An exposed tryptophan next to the active-site cysteines of thioredoxin dominated the site covered by a 70-residue minibinder. Binding was never measured; all structures and outcomes here were computed.

Target sequence: MAETGAEIQAVTDAEFESIVLKADRPVLVDFWAAWCGPCRMIAPIVEQLHGELGDKVTVMKMDIDENPATPISLGIASIPTVIIFKDGKPADRTVGYRPNMKGDLKAKLEALISPA

Starting binder: QFKNYEEFAYLFIKKIMEIYERKGKKEKVSHDEISEALFEVAVELGYNPNNYDEGAAKLVKALRKLGIVQ

Co-folded model of the target and the binder:
Amino acid sequence: MAETGAEIQAVTDAEFESIVLKADRPVLVDFWAAWCGPCRMIAPIVEQLHGELGDKVTVMKMDIDENPATPISLGIASIPTVIIFKDGKPADRTVGYRPNMKGDLKAKLEALISPA
Amino acid sequence: QFKNYEEFAYLFIKKIMEIYERKGKKEKVSHDEISEALFEVAVELGYNPNNYDEGAAKLVKALRKLGIVQ
């Protein structure tokens, strides 16, 4: 049987409050656009994080061309941008693609999963 | 700056129009071609090619409204 790959769910402007801000656990949101080359390089990193931590965090993506209101309200000035939300607030913001960014994002997510 | 953004926009639009003309002005410039043009302009101007600001997004949106890009 073919296994469906870890598919990142999209979030819209209309859904953002309920899915992201009111979530009971950390939410990572990948802000992207189809024309954005470095956004393509982030996609597999975010998919790996979803596969590794998906039982403890929520991983979403948002197309900024289709959903302009949320990026404006969050002050997103460039893409790719990845924001980790906890308890209705941005807890971390990573701007731009870097080859080694997965480890940094994973550590930040793990720090938010189970406060010691 | 304002001057740097204007130079970026000019070079980017110029590259997009060159591609569009090569396609006979009948096929929209693809997302991959947009990505390549943005990368080339960023490198030419010494900007970081690993992120693109809101101005780039607005340029792409304007070109899309004109039917030039996807």

Initially, binder His31, Ile34 and Leu38 (helix 2) and Ala57 and Val60 (helix 3) surrounded that tryptophan, target Trp35. Binder Asn50 and Tyr52, in the connecting loop, and Glu54, on helix 3, made backbone hydrogen bonds with target Tyr97, Ile79 and Ala77, respectively.

Step 1 assessed Glu54Leu, which was predicted to bind more strongly than the starting design. Leucine kept the backbone bond and added packing against target Ile76, Ala77, Ser78 and Ile79, a largely nonpolar patch that probably suited it better than a carboxylate. This variant became the running best.

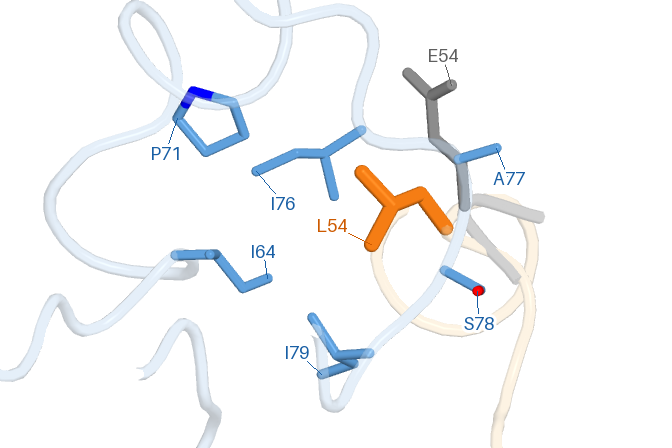
Glu54Leu is shown with the old side chain gray, the new one orange and target residues, including Ile76, Ala77 and Ile79, blue. Here and below, any dashes link polar atoms that lie close in one sampled model; the text goes by what most predictions agree on, which may be fewer bonds.

Step 2 put Ser35Asp/Asn51Val on the binder, and predicted binding went up. On helix 2, Asp35 retained serine's hydrogen bond to the target Gly37 backbone and added a salt bridge to target Arg40. In the loop, Val51 gave up a hydrogen bond to target Ser78 but still lay against Gly96. Both mutations were carried forward, their separate contributions unresolved.

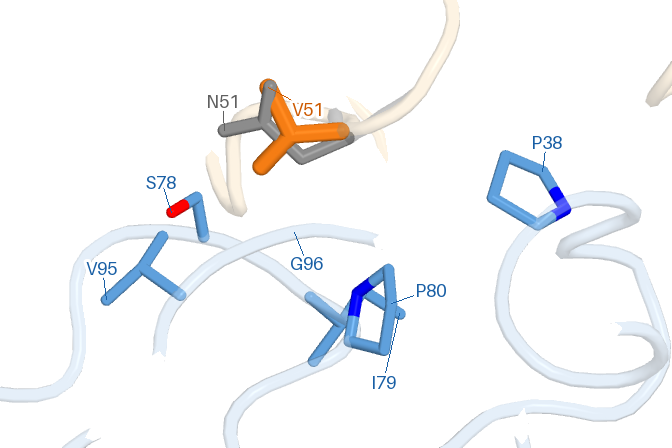
Asn51Val is shown near target Ser78, Val95 and Gly96.

With Leu38Met/Asp53Phe in step 3, modelled affinity was lowered relative to the running best. Methionine, like leucine, rested on target Trp35, and loop residue 53 still only grazed target Ala77 and Ser78. However, binder Asn50 and Val51 lost their hold on target Tyr97 and Gly96, suggesting a disturbed loop.

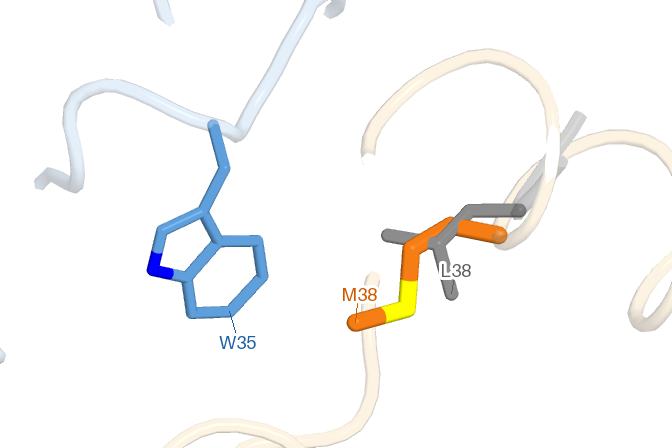
Leu38Met is shown beside target Trp35.

Step 4 examined His31Tyr, and the prediction was essentially unchanged binding. Either ring packed against target Ala34 and Trp35, so the larger one apparently added little. A hydrogen bond from binder Lys61 to the target Asp65 backbone disappeared. The mutation was not kept.

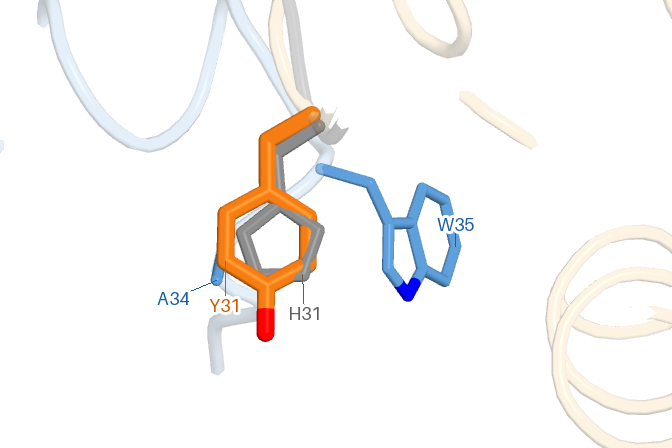
His31Tyr is shown with target Ala34 and Trp35.

The Leu38His/Leu54Ile variant of step 5 was predicted to bind far less strongly than the running best. The more polar histidine scarcely reached target Trp35, while the β-branched isoleucine traded target Ser78 and Ile79 for Pro71. The loop's contacts with target Gly96 and Tyr97 also vanished. Either mutation could have been responsible.

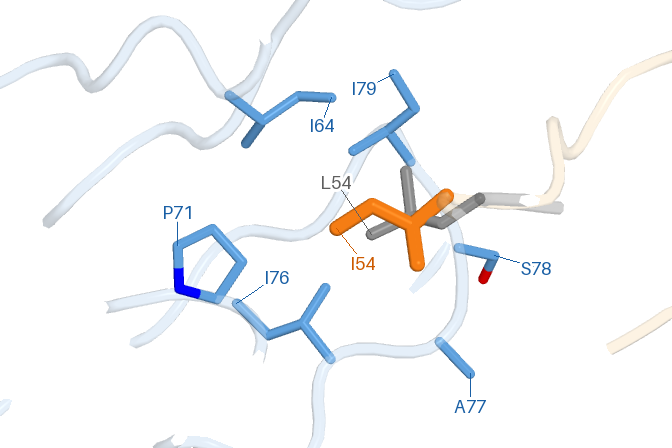
Leu54Ile is shown among target Ile64, Pro71, Ile76 and Ile79.

Step 6 introduced Asp35Ser/Tyr52Ser, and computed binding went down. Binder residue 35 lost its salt bridge to target Arg40, and residue 52 no longer covered target Cys36 and Pro38. Both kept their hydrogen bonds to the target backbone, pointing to lost charge pairing, lost packing or both.

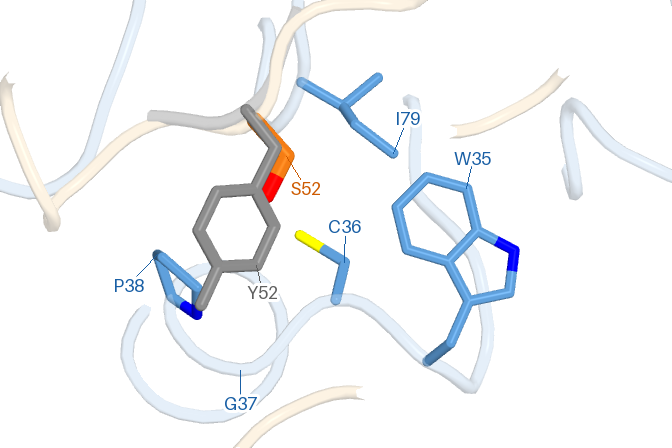
Tyr52Ser is shown with target Trp35, Cys36, Pro38 and Ile79.

For Asp32Glu/Leu38Phe/Asp53Asn in step 7, expected affinity was sharply lowered. On helix 2, Glu32 did not sustain aspartate's salt bridge to target Arg40, nor Phe38 leucine's packing on target Trp35, so matching charge or hydrophobicity seemed insufficient. Binder residue 53 remained peripheral, but the loop again released target Gly96 and Tyr97.

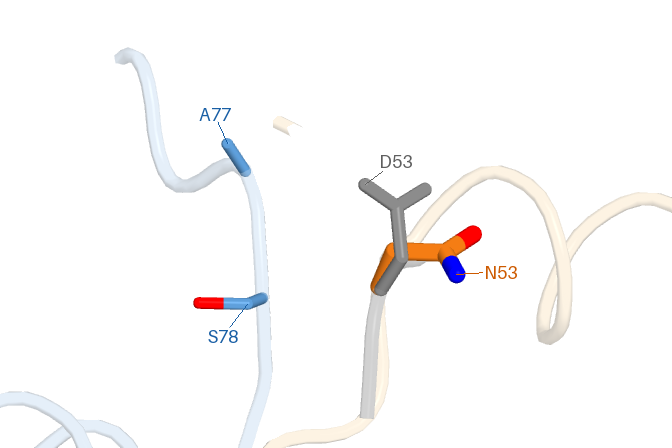
Asp53Asn is shown near target Ala77 and Ser78.

Step 8 looked at Tyr52Leu, which was predicted to reduce binding. Leucine preserved the contacts with target Trp35, Cys36 and Pro38 and the backbone bond to Ile79, although binder Val51 left target Gly96. The broad aromatic ring may have fitted this surface and supported the loop better.

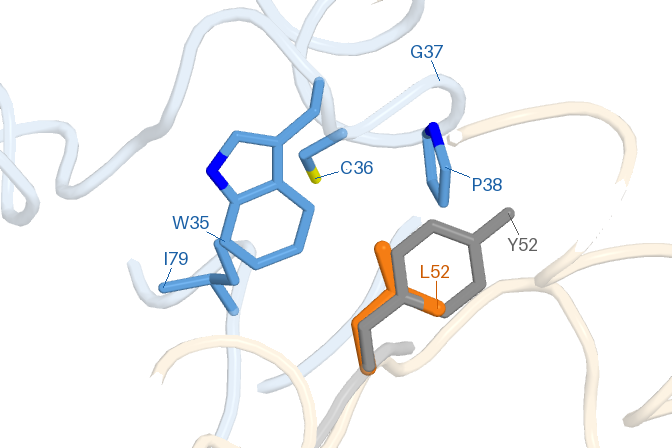
Tyr52Leu is shown against target Trp35, Cys36 and Pro38.

Step 9 assessed Asp53Leu; in the model, it bound less strongly than the running best. Neither side chain made much contact with the target, yet the loop lost target Gly96 and Tyr97, as it had in the variants carrying Phe53 or Asn53. Aspartate plausibly stabilized the turn into helix 3, a common role at the start of a helix.

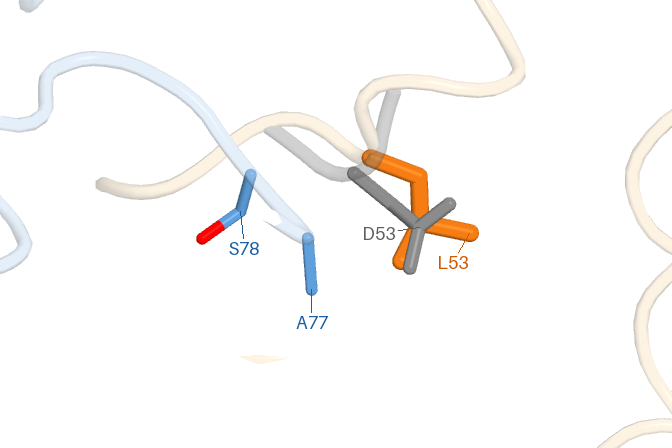
Asp53Leu is shown beside target Ala77 and Ser78.

Step 10 placed Ile34Trp/Tyr52Phe/Asp53Asn on the binder, and predicted binding fell steeply. Binder Ile34 and Tyr52 had both packed against target Trp35, but the variant could not be positioned reliably, so no new contacts were available to explain the result.

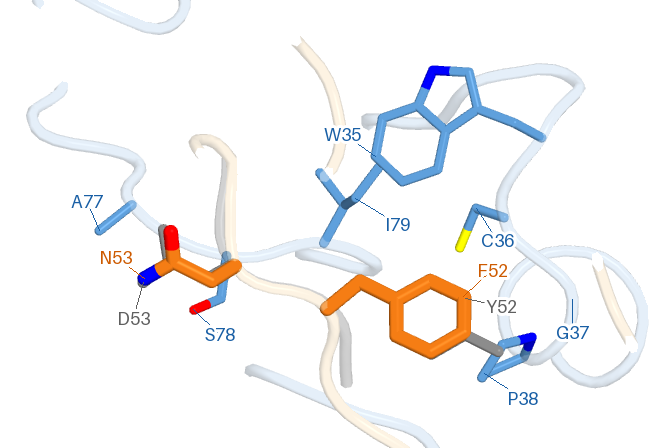
Tyr52Phe/Asp53Asn is shown with target Trp35, Pro38, Ser78 and Ile79.

With Leu38Met alone in step 11, computed affinity was lowered. Both residues packed against target Trp35, so the contacts offered no explanation, though flexible methionine may cost more to immobilize. The loop contacts survived, suggesting that their loss in step 3 involved Asp53Phe.

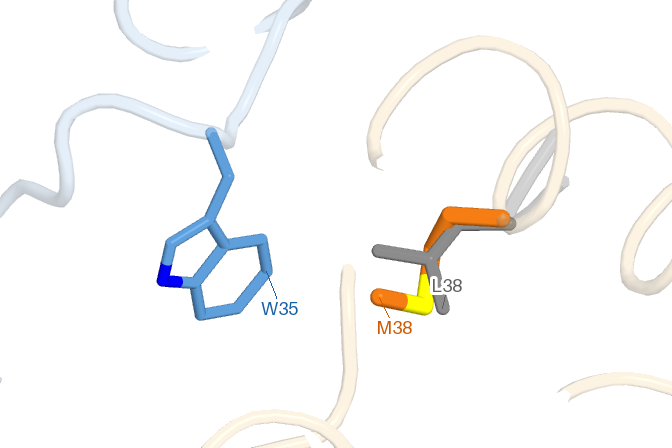
Leu38Met is shown next to target Trp35.

Step 12 examined Phe2Val/His31Asn/Val60Ile, and the prediction was enhanced binding. Binder residue 2, in the N-terminal loop, had no stable target contact before or after, and Asn31 kept histidine's contacts with target Ala34 and Trp35. Ile60 offered that tryptophan one more carbon than valine had, perhaps improving the fit, but no mutation was isolated. All three were carried forward, despite loss of the bond from binder Lys61 to target Asp65.

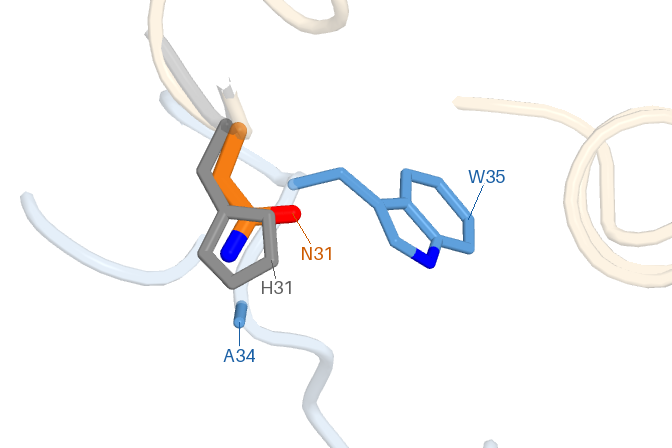
His31Asn is shown with target Ala34 and Trp35.

The Val51Ala/Leu54Phe/Ala56Thr variant of step 13 was expected to bind much less strongly than the new running best. Alanine only brushed target Gly96, where valine had packed, and phenylalanine reached target Pro71 but lost Ile76, Ser78 and Ile79. Binder Thr56 on helix 3 made closer contact with target Trp35, apparently without compensating.

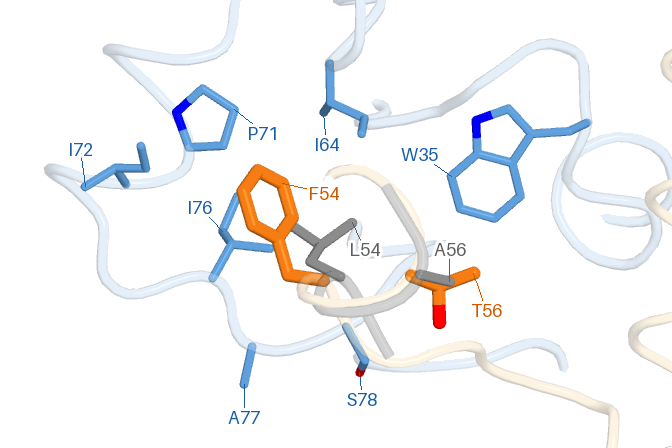
Leu54Phe/Ala56Thr is shown with target Trp35, Ile64, Pro71 and Ile76.

Step 14 introduced Asp35Glu/Tyr52Gln, and modelled binding went down. The longer glutamate kept the salt bridge to target Arg40 but lost the hydrogen bond to Gly37, while glutamine lacked tyrosine's contact with target Cys36. Binder Asn31 and Val51 also slipped off target Trp35 and Gly96, respectively.

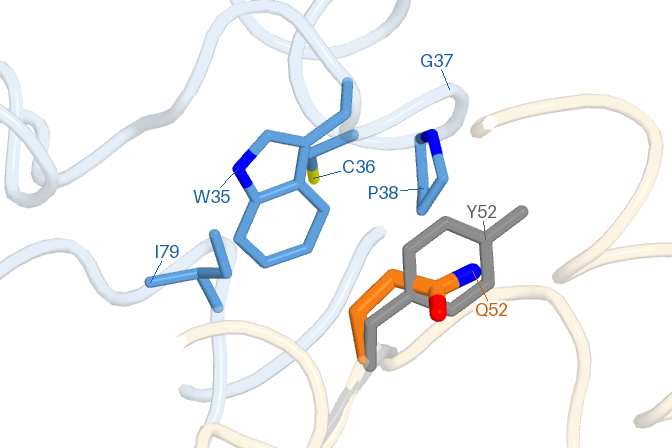
Tyr52Gln is shown near target Trp35, Cys36 and Pro38.

For Asn50Ile/Ile60Phe in step 15, predicted affinity was greatly lowered. Binder Asn50 had held target Tyr97, and Ile60 had rested on target Trp35. The variant yielded no dependable bound structure, leaving the cause open.

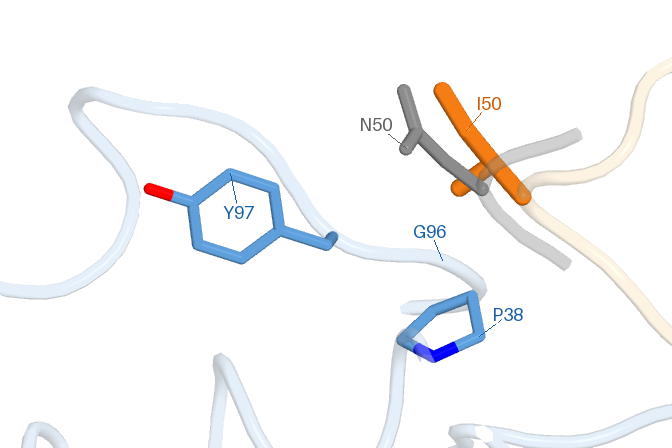
Asn50Ile is shown with target Pro38, Gly96 and Tyr97.

Step 16 looked at Gln1Ile/Asn31Met/Val51Leu, which was computed to reduce binding. The binder's N-terminal residue still made no lasting contact, and Met31 stayed on target Ala34 and Trp35. The larger Leu51 shifted from target Gly96 to Ser78, Ile79 and Val95, and binder Asn50 lost target Tyr97, consistent with a displaced loop.

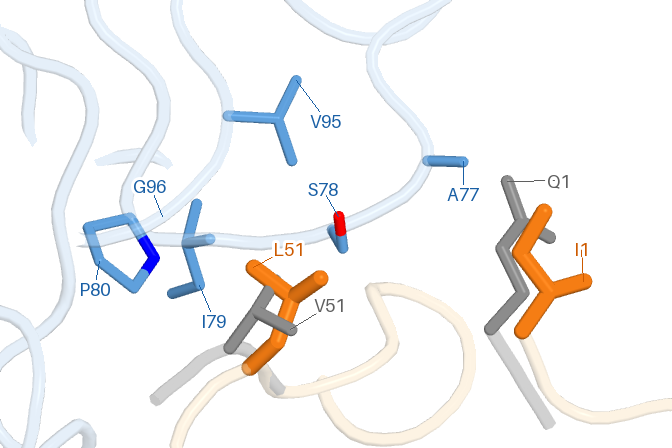
Val51Leu/Gln1Ile is shown with target Ser78, Ile79, Val95 and Gly96.

Step 17 assessed Tyr52Ser alone, which was predicted to bind far less strongly than the running best. Serine kept the backbone bond to target Ile79 and contact with Trp35 but uncovered Cys36 and Pro38. Binder Asn50, Val51 and Leu54 lost packing on target Tyr97, Gly96 and Ile64, respectively, suggesting that the ring also helped seat its neighbours.

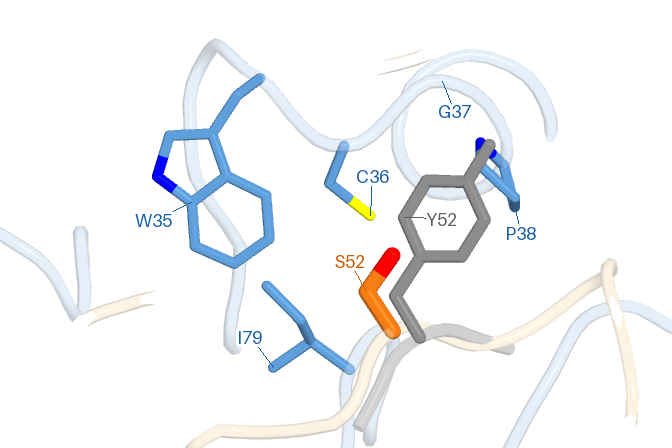
Tyr52Ser is shown beside target Trp35, Cys36, Pro38 and Ile79.

The best design overall came from step 12. It carried Phe2Val/His31Asn/Ser35Asp/Asn51Val/Glu54Leu/Val60Ile and was predicted to bind far better than the start.

Final binder: QVKNYEEFAYLFIKKIMEIYERKGKKEKVSNDEIDEALFEVAVELGYNPNVYDLGAAKLIKALRKLGIVQ

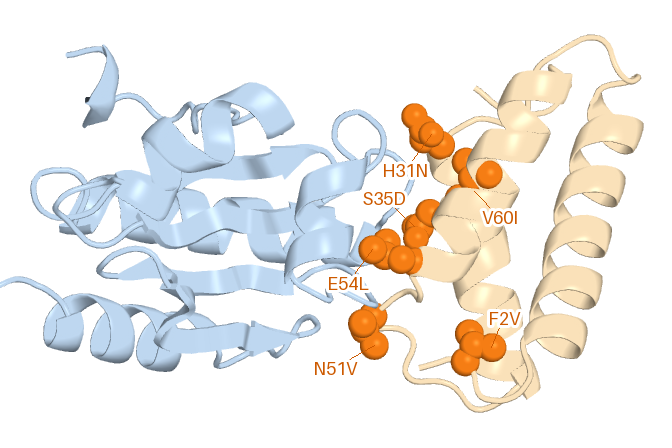
The final complex is shown with the target pale blue, the binder pale orange and side chains differing from the start as orange spheres.

Taken together, the predictions favored an aliphatic cradle for target Trp35, formed by binder Ile34, Leu38, Ala57 and Ile60, with some latitude at position 31. Single mutations gave the clearest support to Leu38, to Leu54 on the nonpolar patch around target Ile76 and Ile79, and to Tyr52 over target Cys36 and Pro38. The favored design also paired short acidic residues, Asp32 and Asp35, with target Arg40, and binder Arg64 with target Asp65. It kept backbone bonds to target Ala77, Ile79 and Tyr97, with binder Val51 and Asp53 probably helping to position the loop. The predictions argued against methionine at binder position 38, nonaromatic residues at 52 and replacing Asp53, and, from combined mutations only, against rings at 38, longer acids at 32 or 35, and isoleucine or phenylalanine at 54.